Engineer: The target is human eosinophil cationic protein, with this sequence: RPPQFTRAQWFAIQHISLNPPRCTIAMRAINNYRWRCKNQNTFLRTTFANVVNVCGNQSIRCPHNRTLNNCHRSRFRVPLLHCDLINPGAQNISNCTYADRPGRRFYVVACDNRDPRDSPRYPVVPVHLDTTI

The starting minibinder is: MSSEEVSELFKKVKEAMSPEKALAFLTLVKMHAEDAVDEKGMKDAMKPIIAVLKKFKGDVKSKEAYEELKKALVERENDIEFLKAFYKFVLSQ

A model of the two together, with the target as the first chain:
């Protein structure tokens, strides 16, 4: 996570896009802050406020991080764009190329207390996208 | 400056960034604009939006467009009719 972004801001950059461009373009906003191409990523076609509401749902154990109990499942499927890296051996992050996999799925987010630099409107915010179902 | 003129200036600032930085910038501005559901929310959201703009200052190739947008947002941060129009525009992007 880039130090200039809070966990909630970095979550939003990685996972919130109502109308994402195709994955190769969309992933540049993430890979520009990385030393290598991210292998896969999901953009949820919803708003940050909607995901904050999911943080109010029943707490569950995180499916892909079983030591954590701060996960919450969406009540509805949302449109999403899942991006899979085609060229994992790319030497230059400007060359990362992705396959687009659109879908409609439930999502599971981990939520935590906001950073002091986050809006006080949302005391609990999404910080990690654990999985989609 | 009218809300339409500020909206065009916002687009100019976005276009003066690399596409990847513009995507990150727009995502964070929209995140705060979503809080703008009433008059208090509209006023409260403008401070973090200006902070996001400042965070991306080094990524905007046109310093003139950056300074013009920042000045316009600061001058209008308590103008409810302006804020309504601007947030509607931002959320449509």
């Amino acid at each position: 996570r880039p130090p200039q972004f809070t966990r909630a801001q970095w979550f939003a950059i990685q996972h919130i896009s109502l109308n994402p461009p195709r994955c190769t373009i969309a992933m540049r906003a993430i890979n520009n802050y990385r030393w290598r191409c991210k292998n896969q990523n999901t953009f949820l076609r919803t708003t940050f406020a909607n995901v904050v509401n999911v943080c109010g749902n029943q707490s569950i154990r995180c499916p892909h991080n079983r030591t954590l109990n701060n996960c919450h499942r969406s009540r509805f499927r949302v449109p999403l764009l899942h991006c899979d890296l085609i060229n994992p051996g790319a030497q230059n992050i400007s060359n990362c190329t992705y396959a687009d996999r659109p879908g409609r799925r439930f999502y599971v987010v981990a939520c935590d207390n906001r950073d002091p630099r986050d809006s006080p409107r949302y005391p609990v915010v999404p910080v990690h996208l654990d999985t989609t179902i | 400056m009218s809300s339409e003129e500020v909206s065009e200036l916002f687009k100019k600032v976005k276009e003066a960034m690399s596409p990847e930085k513009a995507l990150a910038f727009l995502t964070l501005v929209k995140m705060h604009a979503e809080d703008a559901v009433d008059e208090k929310g509209m006023k409260d959201a403008m401070k973090p939006i200006i902070a996001v703009l400042k965070k991306f200052k080094g990524d905007v190739k046109s310093k003139e467009a950056y300074e013009e947008l920042k000045k316009a947002l600061v001058e209008r941060e308590n103008d409810i009719e302006f804020l309504k129009a601007f947030y509607k525009f931002v959320l449509s992007q």

Analyst: All structures and binding effects here come from computation, not from measurement.

Engineer: With the starting binder as the reference, what do D35A and P48R do?

Analyst: Predicted binding is about unchanged. On binder helix 2, Ala35 still touches target Arg121 and Tyr122 but loses the aspartate's salt bridge and hydrogen bond to them. On helix 3, where Pro48 had no lasting contact, Arg48 hydrogen-bonds to the backbone of target Arg117 and Asp118. The gain may offset the loss, and the reference stays.

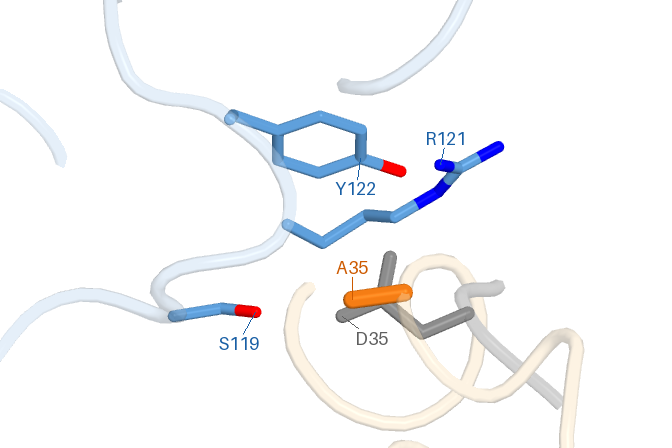
D35A near target Ser119, Arg121 and Tyr122, with the old side chain gray, the new one orange and target residues blue. The close-ups each come from a single predicted structure, whose polar contacts are dashed; the text counts only contacts that most of the models share.

Engineer: What about K21L with T27Y?

Analyst: That design is predicted to bind far worse. In the reference, binder Lys21 lies against target Tyr33 and binder Thr27 against target Ala12. With both mutations, the binder cannot be placed reliably. A tyrosine ring may be too bulky beside Ala12, but either change could be responsible.

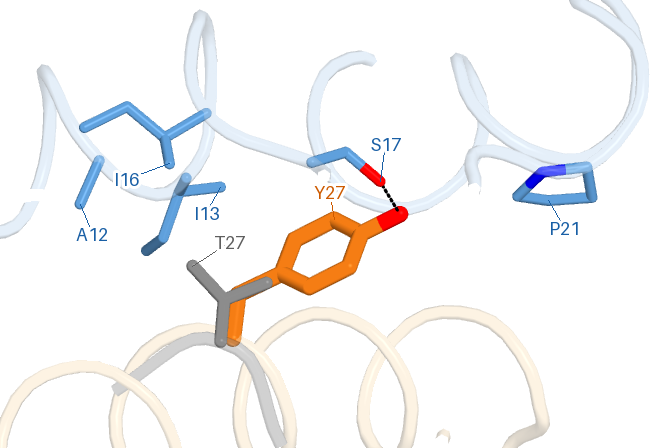
T27Y with target Ala12, Ile13 and Ile16.

Engineer: And T27M alone?

Analyst: It scores far below the reference. The binder's short, branched threonine rests against target Ala12, whereas methionine leaves no dependable model of the complex. I infer that there is little room for a longer side chain against this target helix.

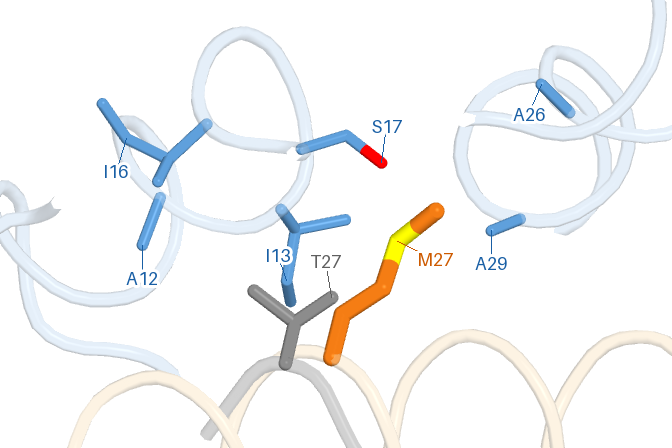
T27M with target Ala12, Ile13, Ile16 and Ala29.

Engineer: How do A36G and A65L fare?

Analyst: Predicted binding is slightly weaker. Neither binder position holds a target contact before or after. Elsewhere the contacts shuffle: binder Met31 gains target Gln9, for example, while binder Leu23 loses target Ala29. Any effect is probably indirect, perhaps through a more flexible loop at binder Gly36.

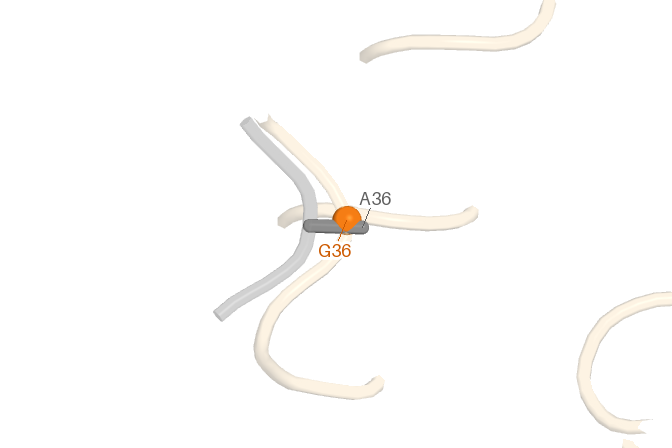
A36G, with no target residue close enough to draw.

Engineer: What does the charge reversal E77K do?

Analyst: It leaves predicted binding essentially unchanged, and it is not kept. This binder loop position has no stable target contact with either charge. Some contacts elsewhere disappear, including the salt bridge from binder Asp35 to target Arg121, without an evident cost.

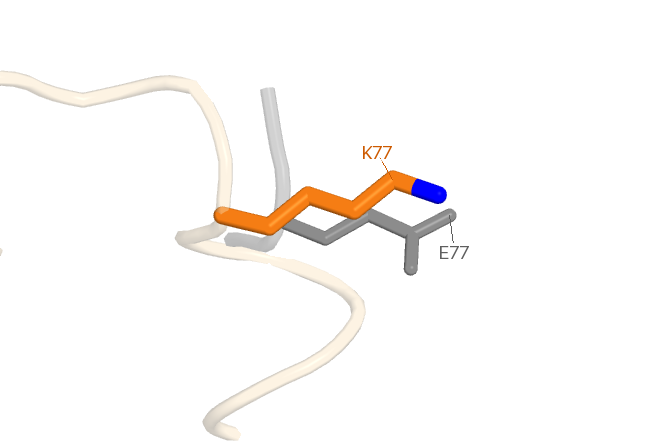
E77K, with no target residue near enough to show.

Engineer: Suppose T27M is combined with P48R.

Analyst: The pair is expected to hurt greatly. There is no trustworthy bound structure to show what replaces the contact of binder Thr27 with target Ala12, or whether binder Arg48 reaches the target. This resembles T27M alone, so the arginine does not rescue it.

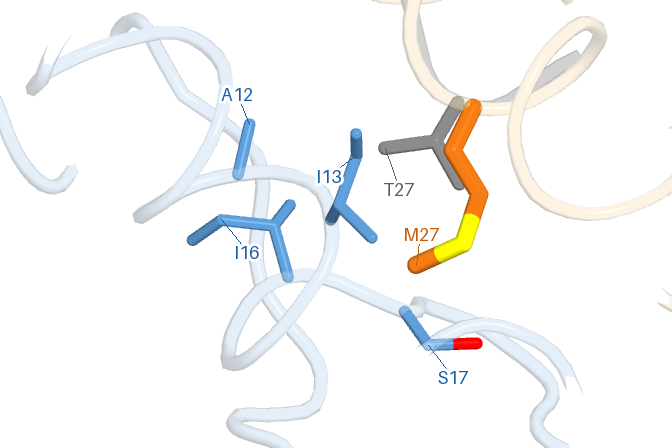
T27M beside target Ala12, Ile13, Ile16 and Ser17.

Engineer: What happens with L23E?

Analyst: Predicted binding is sharply reduced. Binder Leu23 makes a nonpolar contact with target Ala29, and with glutamate the binder's placement becomes uncertain. A plausible reason is the cost of stripping water from a carboxylate beside a methyl group that offers it no polar partner.

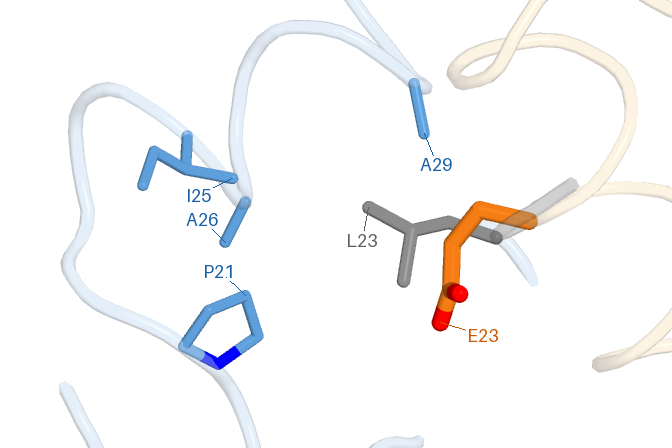
L23E with target Pro21, Ile25, Ala26 and Ala29.

Engineer: How about two aromatics, M31Y and K55F?

Analyst: The design scores far below the reference. Binder Met31 had leaned on target Phe48, while binder Lys55 had touched target Phe5 and hydrogen-bonded to the backbone of target Gln4. No convincing complex emerges with the rings. They may fit less easily than flexible chains, but their effects cannot be separated.

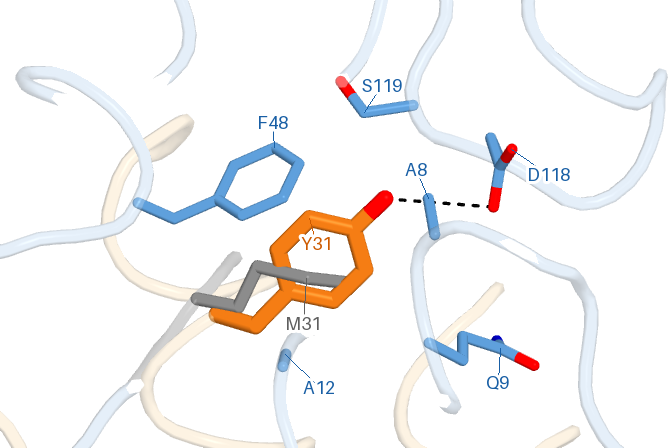
M31Y with target Ala8, Gln9, Ala12 and Phe48.

Engineer: And E20L together with A24M?

Analyst: Predicted binding is much weaker. In the reference, binder Glu20 meets target Arg28 and Asn32, and binder Ala24 meets target Ile13. The new arrangement is too uncertain to read. Removing an acid near an arginine could matter, as could the added length at position 24.

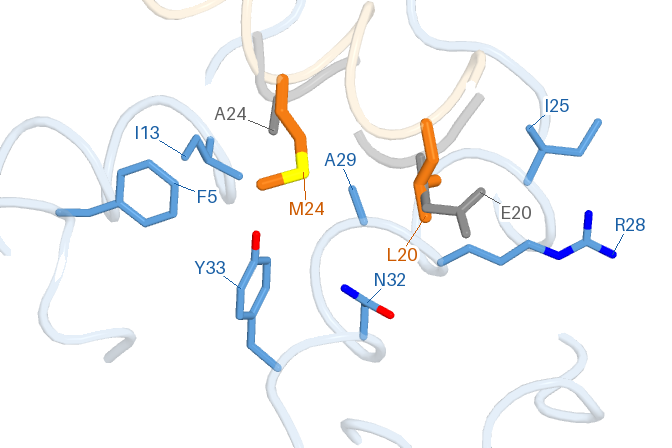
A24M and E20L with target Ile13, Arg28, Ala29 and Asn32.

Engineer: What does P48K do by itself?

Analyst: It is expected to hurt badly. Binder Pro48 has no persistent target contact to lose, yet the lysine design finds no reliable position on the target. The contacts don't explain this, especially as arginine, also positive, is tolerated here alongside D35A.

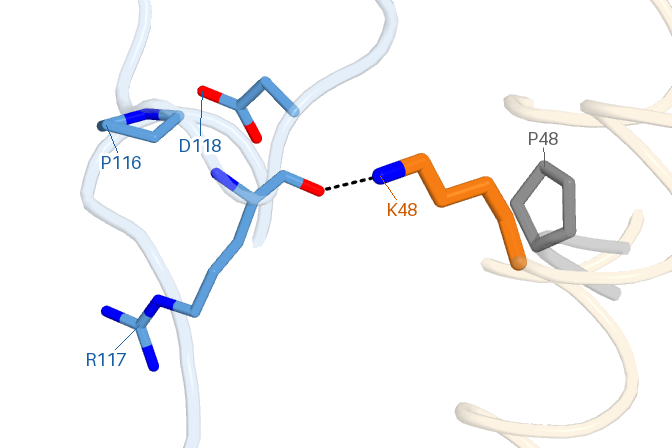
P48K near target Pro116, Arg117 and Asp118.

Engineer: What about A24L with T27W?

Analyst: This design is predicted to bind far worse. The binder's small Ala24 and Thr27 sit against target Ile13 and Ala12, respectively, and enlarging both leaves the complex unresolved. Crowding at 27 would agree with T27M, so this says little about leucine at 24.

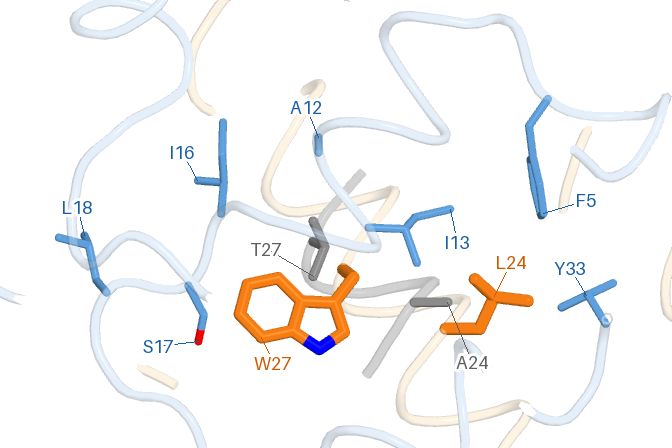
A24L and T27W with target Ala12, Ile13, Ile16 and Tyr33.

Engineer: How does T27M fare with M31W?

Analyst: It scores far below the reference. No credible structure remains to show the binder's former contacts with target Ala12 and Phe48. Since T27M alone does similar damage in the predictions, the tryptophan cannot be judged separately.

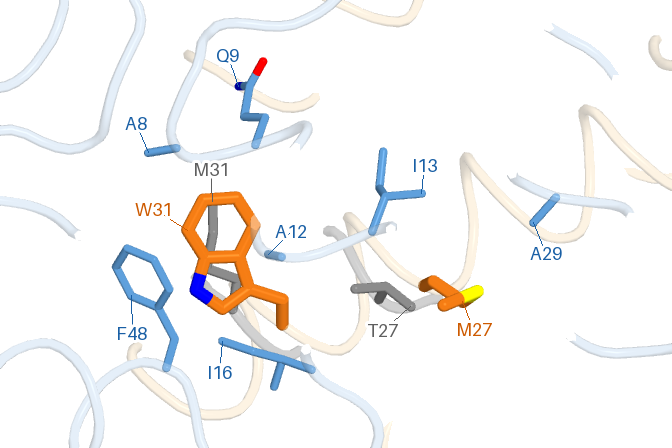
M31W and T27M with target Gln9, Ala12, Ile13 and Phe48.

Engineer: What comes of K21Y and F56V?

Analyst: Predicted binding is reduced. Binder Tyr21 keeps the contact with target Tyr33 and adds a hydrogen bond to target Asn32. However, binder Val56 no longer reaches target Phe5 as the phenylalanine did, and binder Lys55 loses that ring too. The lost aromatic packing probably outweighs the gains, though neither mutation is isolated.

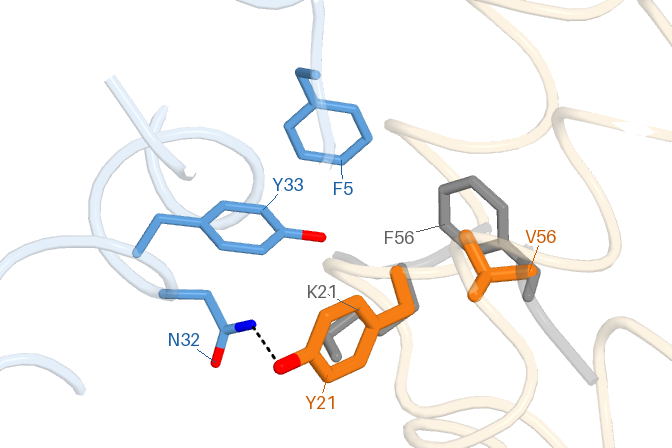
K21Y and F56V with target Phe5, Asn32 and Tyr33.

Engineer: And A24N with P48R?

Analyst: Predicted binding is improved, and this design becomes the reference. Binder Asn24 keeps the alanine's contact with target Ile13 and also reaches target Ala29, hydrogen-bonding to its backbone. Binder Arg48 touches target Ser119, which the proline did not. Binder Asp35 gains a hydrogen bond to that serine and loses its salt bridge to target Arg121. Either mutation, or both, may supply the benefit.

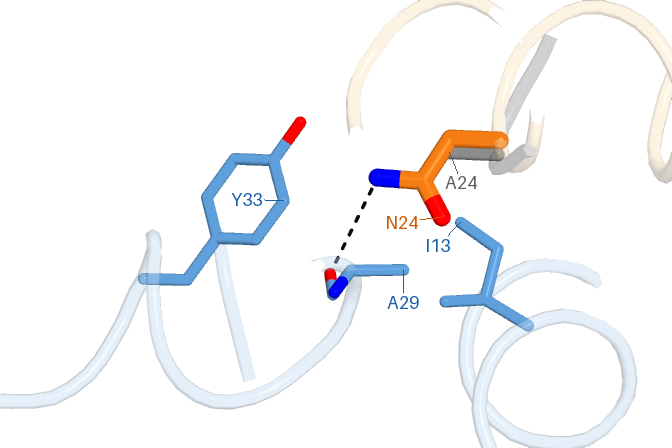
A24N with target Ile13, Ala29 and Tyr33.

Engineer: From that reference, what do L28V and D35I do?

Analyst: They score about level with it and are not carried forward. Binder Val28 retains target Gln9 and Ile13 but loses the leucine's contact with target Phe5. Binder Ile35 stays against target Arg121 and Tyr122 without the aspartate's hydrogen bonds. New packing, such as binder Met31 against target Ala8 and Ala12, may compensate.

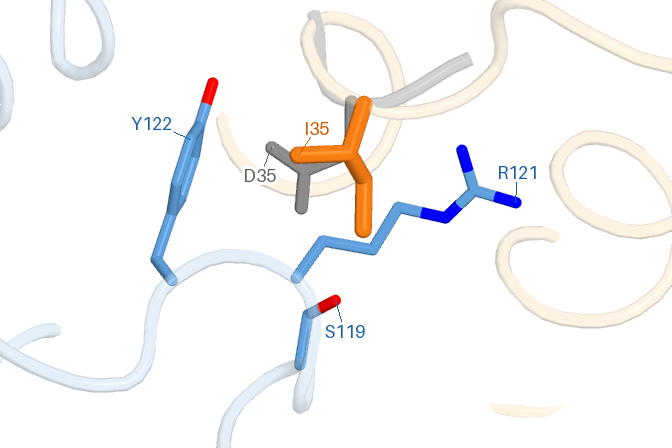
D35I with target Ser119, Arg121 and Tyr122.

Engineer: What is the effect of K55V?

Analyst: Predicted binding is much stronger, making this the new reference. In the previous one, binder Lys55 only grazes target Gln4 and Gln9, whereas valine settles against Gln4. A compact, uncharged side chain may suit this spot better than a loosely engaged positive one facing an arginine-rich target. The contact change is modest for so large an effect.

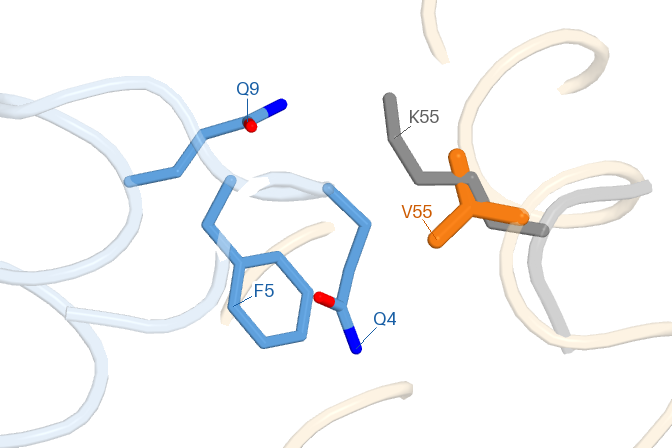
K55V with target Gln4, Phe5 and Gln9.

Engineer: What if K21N and N24L are added?

Analyst: They are expected to help slightly, and both join the reference. Binder Leu24 gives up the backbone hydrogen bond but nestles among target Ile13, Ala29 and now Tyr33. Binder Asn21 only brushes that tyrosine, where the lysine had rested. Broader nonpolar contact may explain the gain, though the mutations come together. Leucine's fit here also points toward T27W as the problem in its earlier pairing.

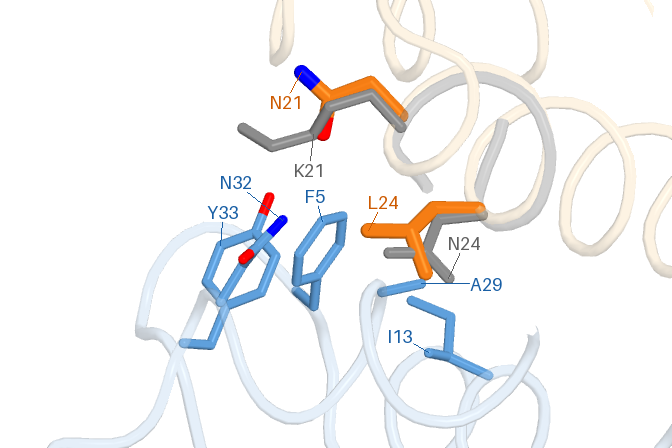
N24L and K21N with target Ile13, Ala29, Asn32 and Tyr33.

Engineer: How about D35M and R48E?

Analyst: The design is predicted to bind far worse. Binder Met35 touches target Phe48 and Tyr122, replacing the aspartate's hydrogen bond to target Ser119 and contact with target Arg121. Binder Glu48 hardly reaches the target loop from Arg117 to Ser119, where the arginine had lain against the serine. Earlier designs tolerate losing Asp35, so I suspect the charge reversal near target Asp118, but methionine may contribute.

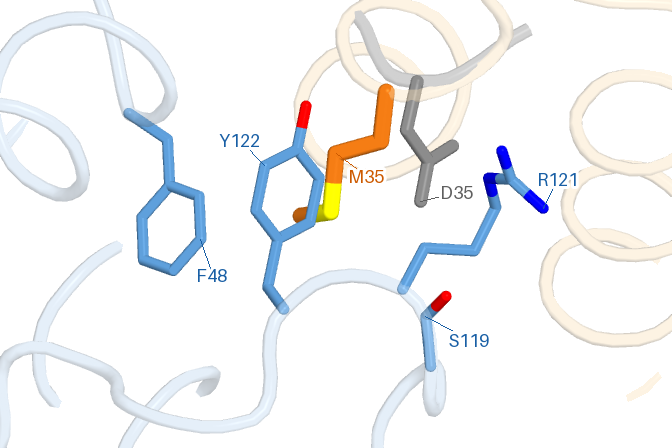
D35M with target Phe48, Ser119, Arg121 and Tyr122.

Engineer: And L24W with T27L?

Analyst: Predicted binding is greatly reduced. Binder Leu24 had fitted among target Ile13, Ala29 and Tyr33, with binder Thr27 against target Ala12. The larger pair yields no well-defined complex, which suggests overfilling at one or both sites.

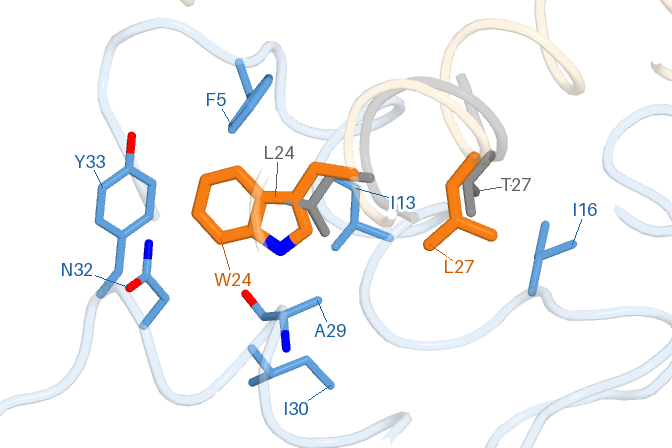
L24W and T27L with target Ile13, Ile16, Ala29 and Tyr33.

Engineer: Which design is best overall?

Analyst: The one carrying K21N, A24L, P48R and K55V relative to the start. It is predicted to bind far better than the starting binder, with a confidently modelled interface. Its sequence is: MSSEEVSELFKKVKEAMSPENALLFLTLVKMHAEDAVDEKGMKDAMKRIIAVLKVFKGDVKSKEAYEELKKALVERENDIEFLKAFYKFVLSQ

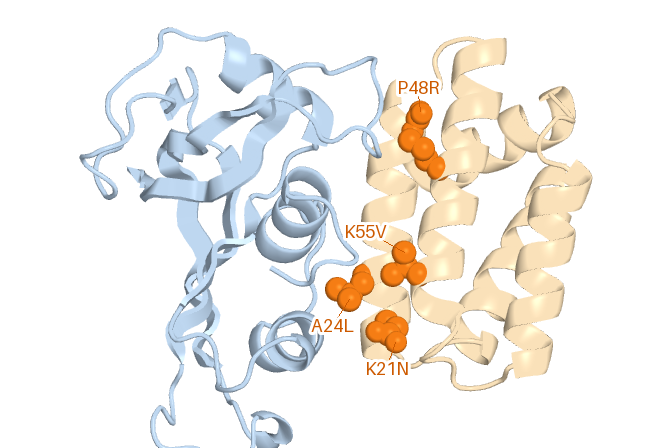
The final complex, with the target pale blue, the binder pale orange and side chains that differ from the start as orange spheres.

Engineer: So what does this target want from a binder?

Analyst: The predictions favor a closely fitted, largely nonpolar face on binder helix 2. Its Leu24 meets target Ile13, Ala29 and Tyr33, its small Thr27 meets target Ala12, its Leu28 meets target Phe5, Gln9 and Ile13, and its flexible Met31 meets target Ala8, Gln9 and Phe48. Polar residues flank that face. Binder Glu20 lies against target Arg28, binder Glu34 hydrogen-bonds to the backbone of target Phe48 and Ala49, and binder Asp35, which appears more replaceable, bonds to target Ser119.

On binder helix 3, they favor compact Val55 against target Gln4 and Phe5, the clearest gain from a single mutation. Aromatic Phe56 against target Phe5 and Arg48 against target Ser119 also look useful, though that evidence comes from paired mutations.

They argue against enlarging binder Thr27, putting glutamate at 23 or putting lysine at 48. Less certainly, because other mutations come along, they disfavor glutamate at 48, methionine or tryptophan at 24, aromatic rings at 31 and shrinking Phe56.